Biochemist: The target is a chalcone isomerase-like protein from Sinobacterium.

Target sequence: MIKKINSILLAGLLALAAASPTWAADKLPDTLTVAGQQLSKIGDGTRKKLFLKLYKAAYYGKDSNYTSDQPMLIRLVITSGFVTSEKLNSATTDGFNKVTNDNTAAIAPEIKQLLDALSAPVNEDDTLDFAYSDQAIVVSQNGKALTTIKGKAFKDIFFSIWLGKDSIDDNLREDMLDL

Starting minibinder, 77 residues: MSDEDLADPIFLPIVKNLGDPEKVLAYLRELARRYGRDRVLRLLRAMAEALEKTDDPAFGPPETKRLIEEYIEALSQ

Here is the predicted structure of the unmutated complex.
Amino acid sequence: MIKKINSILLAGLLALAAASPTWAADKLPDTLTVAGQQLSKIGDGTRKKLFLKLYKAAYYGKDSNYTSDQPMLIRLVITSGFVTSEKLNSATTDGFNKVTNDNTAAIAPEIKQLLDALSAPVNEDDTLDFAYSDQAIVVSQNGKALTTIKGKAFKDIFFSIWLGKDSIDDNLREDMLDL
Amino acid sequence: MSDEDLADPIFLPIVKNLGDPEKVLAYLRELARRYGRDRVLRLLRAMAEALEKTDDPAFGPPETKRLIEEYIEALSQ
């Protein structure tokens, strides 16, 4: 009896000790590579709504100037099963409406291309990457490229949803810019 | 596990099982046993208060708050 209990405890303790809850931290590394350039994480934060933590978001770049024509990346890591592709698309549309004061006509084709790519199902622990270089954004899910959307003007507006003065979440903006 | 980390495990089963409150209550009793009854009750009360302040349809139909109040009453016994 004592022998059996000791064996169970030893195996269980080893398994539990190896299962550190670092899944979100491992997906927001201190550096990432975009177009052959290593980018540093400027900052990261958590998007919260009411009592839910929806996703973590990080901004990677050369500096905090997200409107420059330098390589940069925003990563979202989904942290709640509440987040669906439909809710994410609706929130993204609302973000565009907010930062443009509902004046989206000039970038409507780019928005459609983005939302079509984001129609793929999302699950908890999925990553979404918006990598800017060479005047285009590569949209990726879990490292798989979904589409490439051209235009620095579009990137500046899109990234302003998180990083601009009319961002969807001022606390998240401050965290992503390390303010 | 922080209170914020318990929000998803509490809220998602509720909104996904609005038609099966007995199943949800059994699950909430197990969470209460594992993480503390007073803690689960505190989170449920905070959710009901937050849902009273919002009309956002993403957070479920109006009966979601009513069911949470019923779960609070049941767990308080």

Where is the site?

Structural biologist: It spans target residues K48 to K53, where lysines flank the hydrophobic L50, F51 and L52, plus the S80–F82 loop and nearby K87. Every structure and outcome here is computed, not measured.

Biochemist: Do the binder mutations A46→E and T64→S damage the interface?

Structural biologist: No, they are predicted to benefit binding. In helix 3, residue 46 goes from no lasting contact to grazing target F51, while residue 64 in helix 4 stays unengaged. The binder repositions, its D8 trading target S80 for L52 and the K53 backbone. Neither mutation can be credited alone, and both enter the working design.

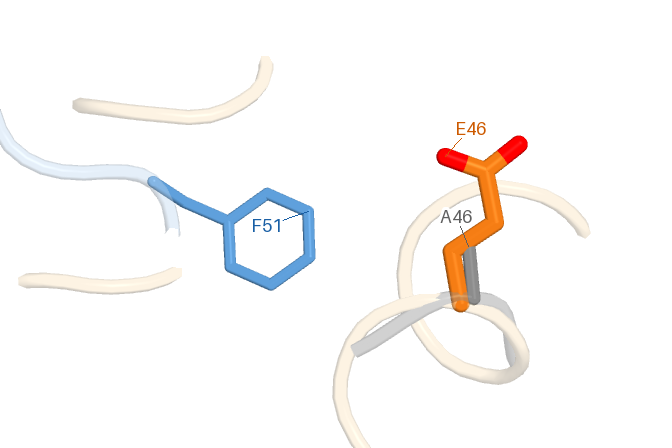
A46→E near target F51, with the old side chain gray, the new one orange and target residues blue. In every panel, a dashed line is a polar contact in that particular model; a bond that most other predictions lack is treated as absent in the text.

Biochemist: True or false: with P9→A, the mutant binds less well than the working design.

Structural biologist: False; it is predicted to bind better, so A9 stays. Neither residue holds a target contact, though binder E4 gains a salt bridge to target K53 and binder D8 loses its backbone hydrogen bond there. Removing proline may let helix 1 settle more favorably.

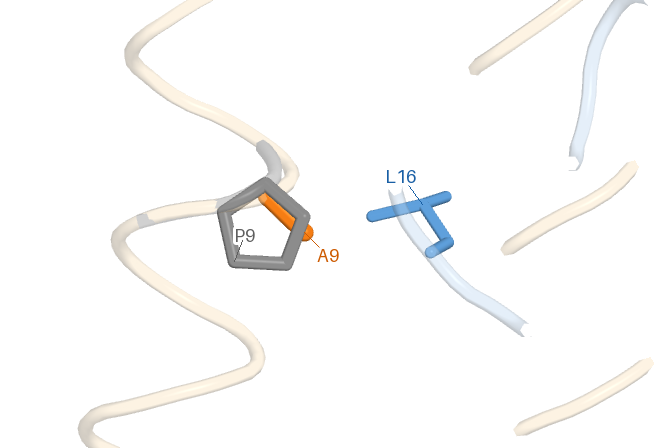
P9→A, with target L16.

Biochemist: Might F11→Y bind more poorly?

Structural biologist: Yes, poorer binding is expected. Binder F11, in helix 1, rests against target L50, F51 and L52. Tyrosine exchanges L50 for F82, the pose moves, and binder L12 and V15 lose target F82. The hydroxyl may suit this greasy patch poorly.

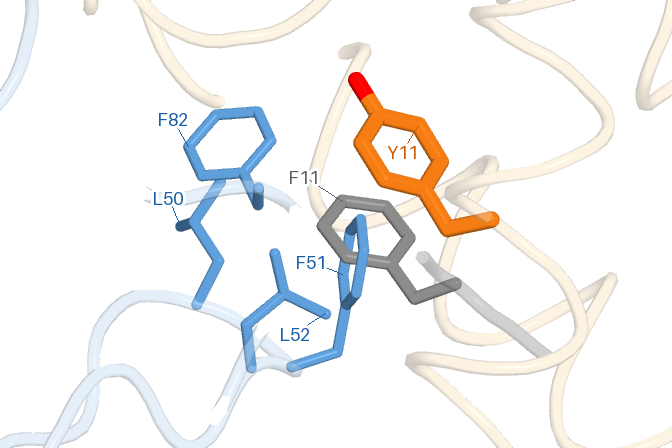
F11→Y, with target L50, F51, L52 and F82.

Biochemist: Would you keep L31→A or drop it?

Structural biologist: Drop it; predicted binding suffers badly, with no reliable placement on the target. L31 in helix 2 has no lasting target contact, so it may instead support the binder's own fold.

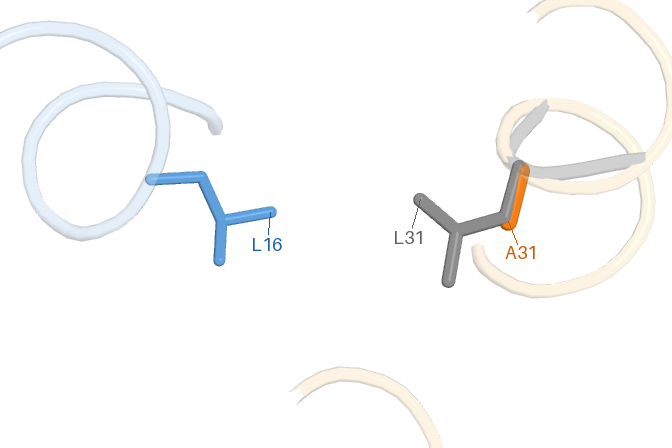
L31→A overlaid on the earlier pose, with target L16.

Biochemist: Is D8→E affinity-enhancing, affinity-reducing or neutral?

Structural biologist: Affinity-enhancing, by prediction, and it joins the working design. Aspartate in helix 1 touches target L52; glutamate also lies against K53 and hydrogen-bonds to its backbone. The extra methylene seems to supply the reach, although binder E4 loses its salt bridge to that lysine.

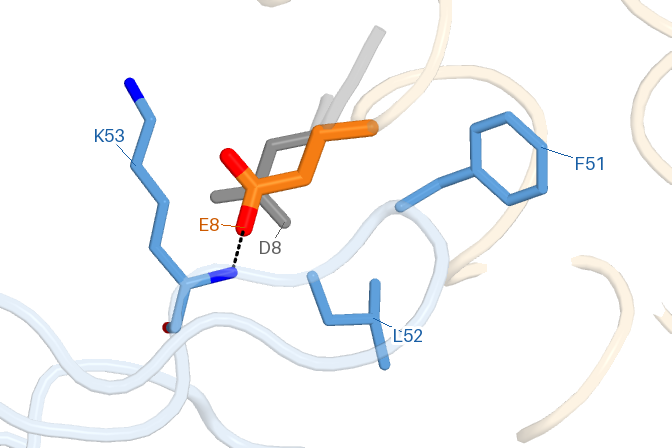
D8→E, with target F51, L52 and K53.

Biochemist: Do D5→W and E8→I make a better binder than the working design?

Structural biologist: No, a far poorer one is predicted, without a credible complex. Binder D5 forms a salt bridge with target K53, and E8 accepts its backbone hydrogen bond. Neither replacement can fill those roles, but their effects cannot be separated.

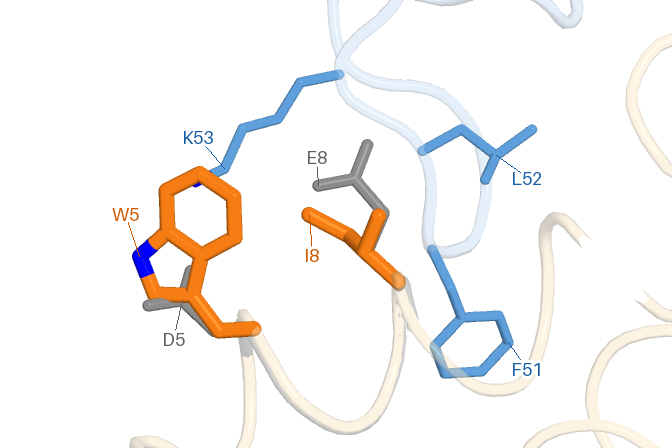
D5→W and E8→I overlaid on the earlier pose, with target F51, L52 and K53.

Biochemist: Do E8→Y and D56→N harm the interface?

Structural biologist: Yes, binding likely suffers severely, and no dependable pose emerges. Tyrosine replaces the glutamate that holds target K53, while asparagine removes the charge pairing the binder's loop with target K49. Either could be responsible.

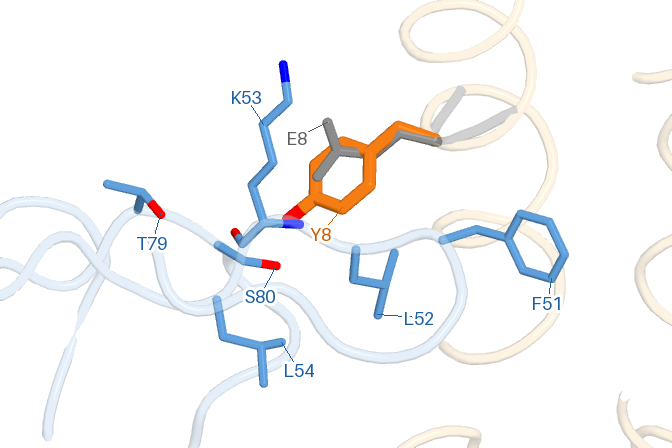
E8→Y overlaid on the earlier pose, with target F51 to L54, T79 and S80.

Biochemist: True or false: M47→Q with L67→N weakens binding.

Structural biologist: False; it should bind about as well, so the working design stands. Glutamine in helix 3 leans on target F51 as methionine does, suggesting room for some polarity. Residue 67 in helix 4 stays off the interface.

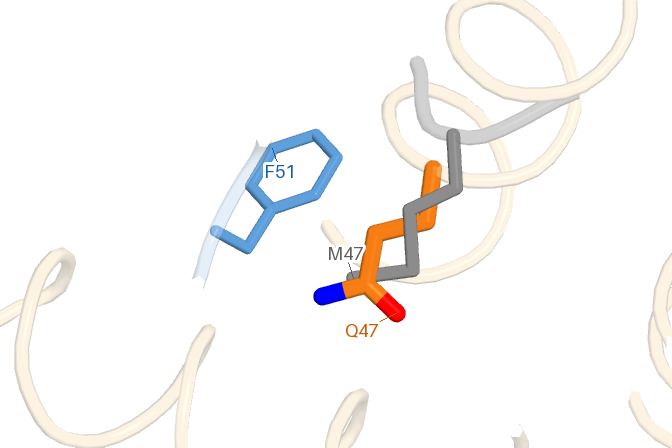
M47→Q, with target F51.

Biochemist: Might V15→L with E49→D bind more poorly?

Structural biologist: No; predicted binding is similar, and neither is adopted. Leucine in helix 1 keeps valine's hydrophobic contact with target F82, and binder residue 49 remains unengaged. Binder L12 and K16 lose target L52 and G81 respectively, at little apparent cost.

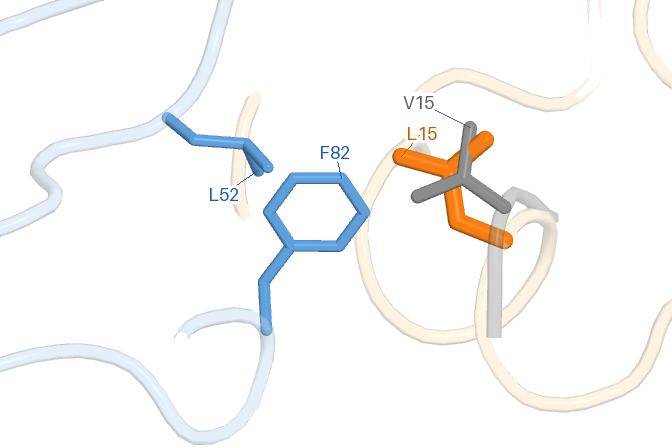
V15→L, with target L52 and F82.

Biochemist: Keep or drop E69→D?

Structural biologist: Either way; predicted binding hardly shifts, and E69 remains. Neither acid engages the target from this spot in helix 4.

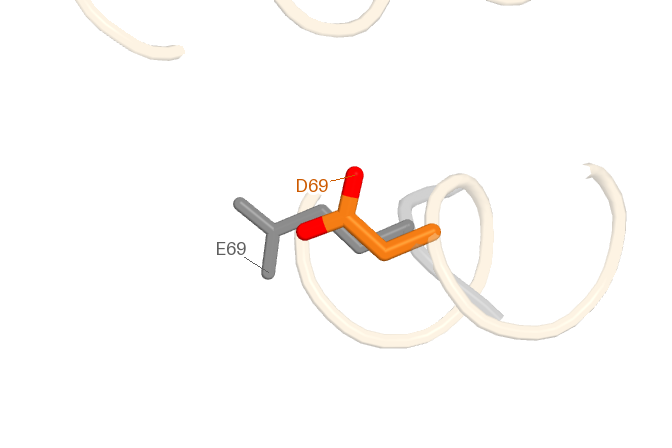
E69→D, with no target residue close enough to draw.

Biochemist: How would you categorize L12→I?

Structural biologist: Strongly affinity-reducing, as modelled. Leucine in helix 1 spans target L52 and F82, whereas isoleucine retains only L52. Binder E8 and K16 also lose contacts. The two side chains are equally large, so branching nearer the backbone probably spoils the fit.

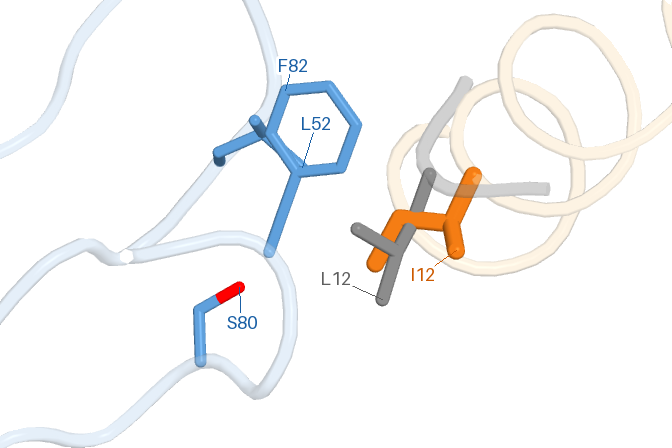
L12→I, with target L52, S80 and F82.

Biochemist: Is the mutant with M47→K and F59→G a better binder?

Structural biologist: No, it is predicted to be much poorer and has no trustworthy pose. F59 in the binder's loop covers target K49, L50 and F82, which glycine cannot do. Lysine also puts a charge beside target F51, so the blame may be shared.

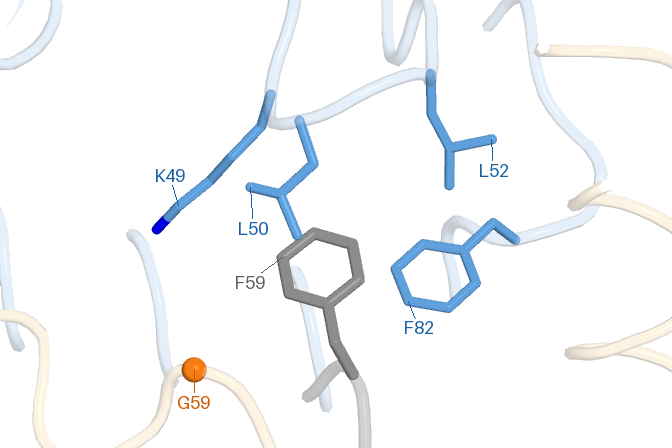
F59→G overlaid on the earlier pose, with target K49, L50, L52 and F82.

Biochemist: Does E8→W damage the interface?

Structural biologist: Yes, binding likely suffers greatly, with the docking left uncertain. This time position 8 changes alone. A bulky ring probably cannot replace glutamate's fit against target L52 and K53 or its backbone hydrogen bond, consistent with the isoleucine and tyrosine mutants.

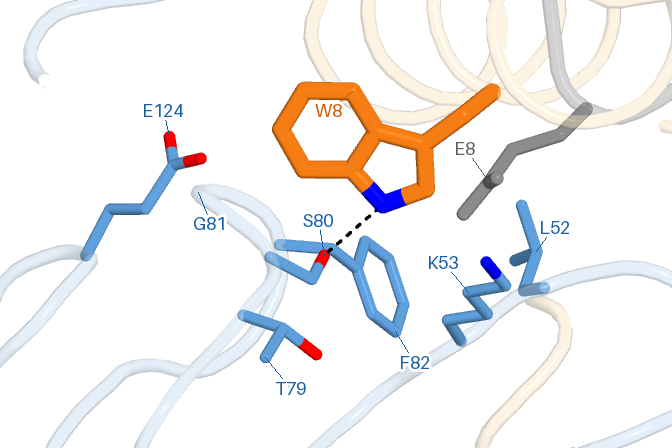
E8→W, with target L52, K53, T79 to F82 and E124.

Biochemist: True or false: L12→N binds less well than the working design.

Structural biologist: True, far less well in the prediction. Like isoleucine, asparagine keeps target L52 but loses F82. Reaching both seems to require leucine's shape and nonpolar tip.

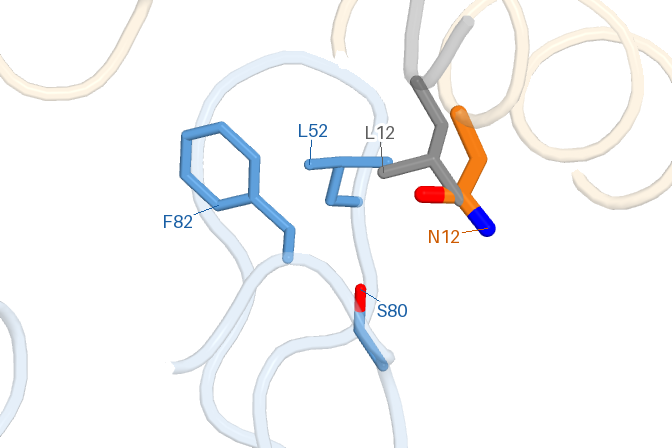
L12→N, with target L52, S80 and F82.

Biochemist: Might K16→M with P62→E bind more poorly?

Structural biologist: No; it is expected to bind better, and both carry forward. Lysine in helix 1 touches target G81, and methionine adds F82, a natural partner for its nonpolar chain. Residue 62 in helix 4 makes no lasting contact either way but could contribute indirectly, so the credit is unresolved.

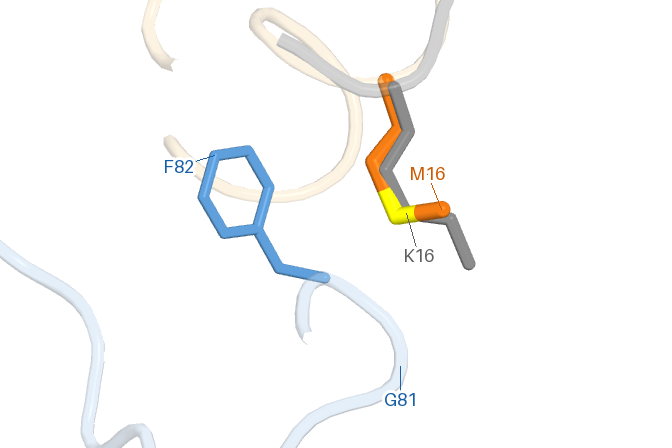
K16→M, with target G81 and F82.

Biochemist: On this working design, would you keep or drop F11→Y?

Structural biologist: Drop it; predicted binding suffers again. Tyrosine now preserves the contacts with target L50, F51 and L52, yet binder L12 and A58 lose target F82. Both tyrosine mutants separate L12 from that ring, suggesting the hydroxyl disturbs neighboring packing.

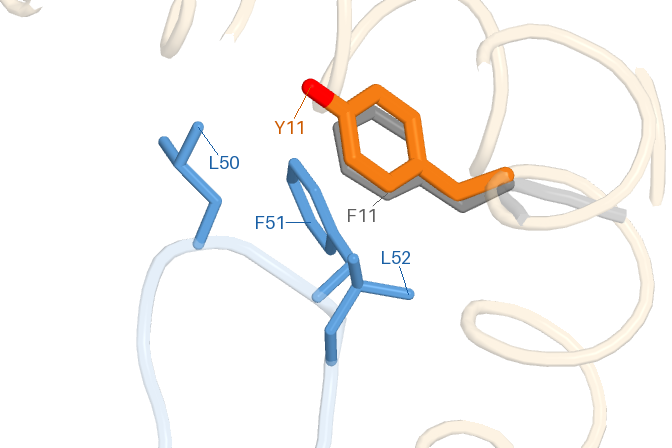
F11→Y, with target L50, F51 and L52.

Biochemist: Which category fits F59→Y?

Structural biologist: Affinity-reducing, according to the prediction. The binder's loop still meets target K49, L50 and F82, but the pose moves and binder L12 and A58 lose target F82. Accommodating the hydroxyl may displace the binder.

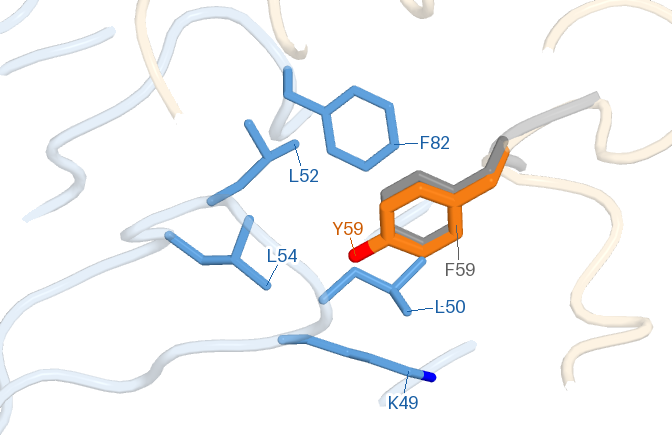
F59→Y, with target K49, L50, L52, L54 and F82.

Biochemist: Do F11→L and M16→A give a better binder?

Structural biologist: No, predicted binding is far poorer, and no convincing complex forms. Leucine offers less surface to target L50, F51 and L52, and alanine probably cannot reach G81 and F82. Either loss could matter.

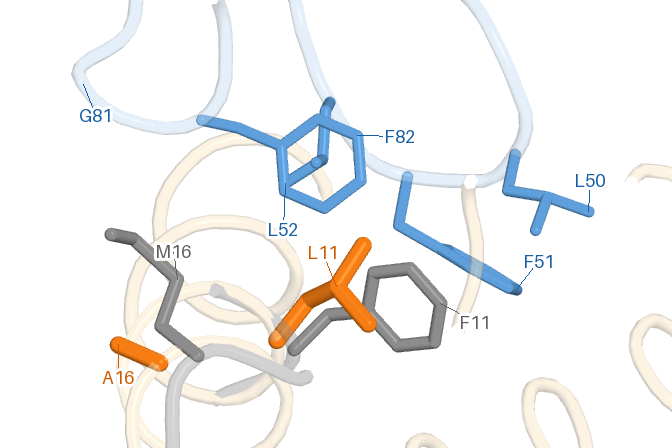
F11→L and M16→A overlaid on the earlier pose, with target L50, F51, L52, G81 and F82.

Biochemist: Which design is best overall?

Structural biologist: The one carrying D8→E, P9→A, K16→M, A46→E, P62→E and T64→S. It is predicted to bind far better than the start, with a confidently modelled interface.

Final sequence: MSDEDLAEAIFLPIVMNLGDPEKVLAYLRELARRYGRDRVLRLLREMAEALEKTDDPAFGPEESKRLIEEYIEALSQ

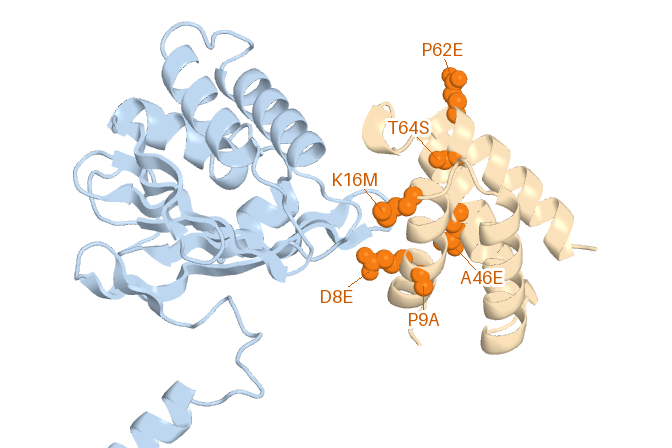
The final complex, target pale blue and binder pale orange, with side chains that differ from the start as orange spheres.

Biochemist: What does this target want from a binder?

Structural biologist: The predictions favor a closely fitted hydrophobic center: binder F11 against target L50, F51 and L52, binder L12 spanning target L52 and F82, and binder F59 over target K49, L50 and F82. Binder V15, M16 and A58 add cover for target F82.

Around that center, they favor acids facing the target's lysines. Binder E4 pairs with K48, D5 with K53 and D56 with K49, while glutamate at binder position 8 reaches the K53 backbone. Alanine is preferred to proline at binder position 9, and positions 15 and 47 appear to allow some substitution.

On the binder, the predictions argue against tyrosine at 11 or 59, isoleucine or asparagine at 12, bulky hydrophobic residues at 8, and trimming L31 to alanine, even though it makes no lasting contact with the target.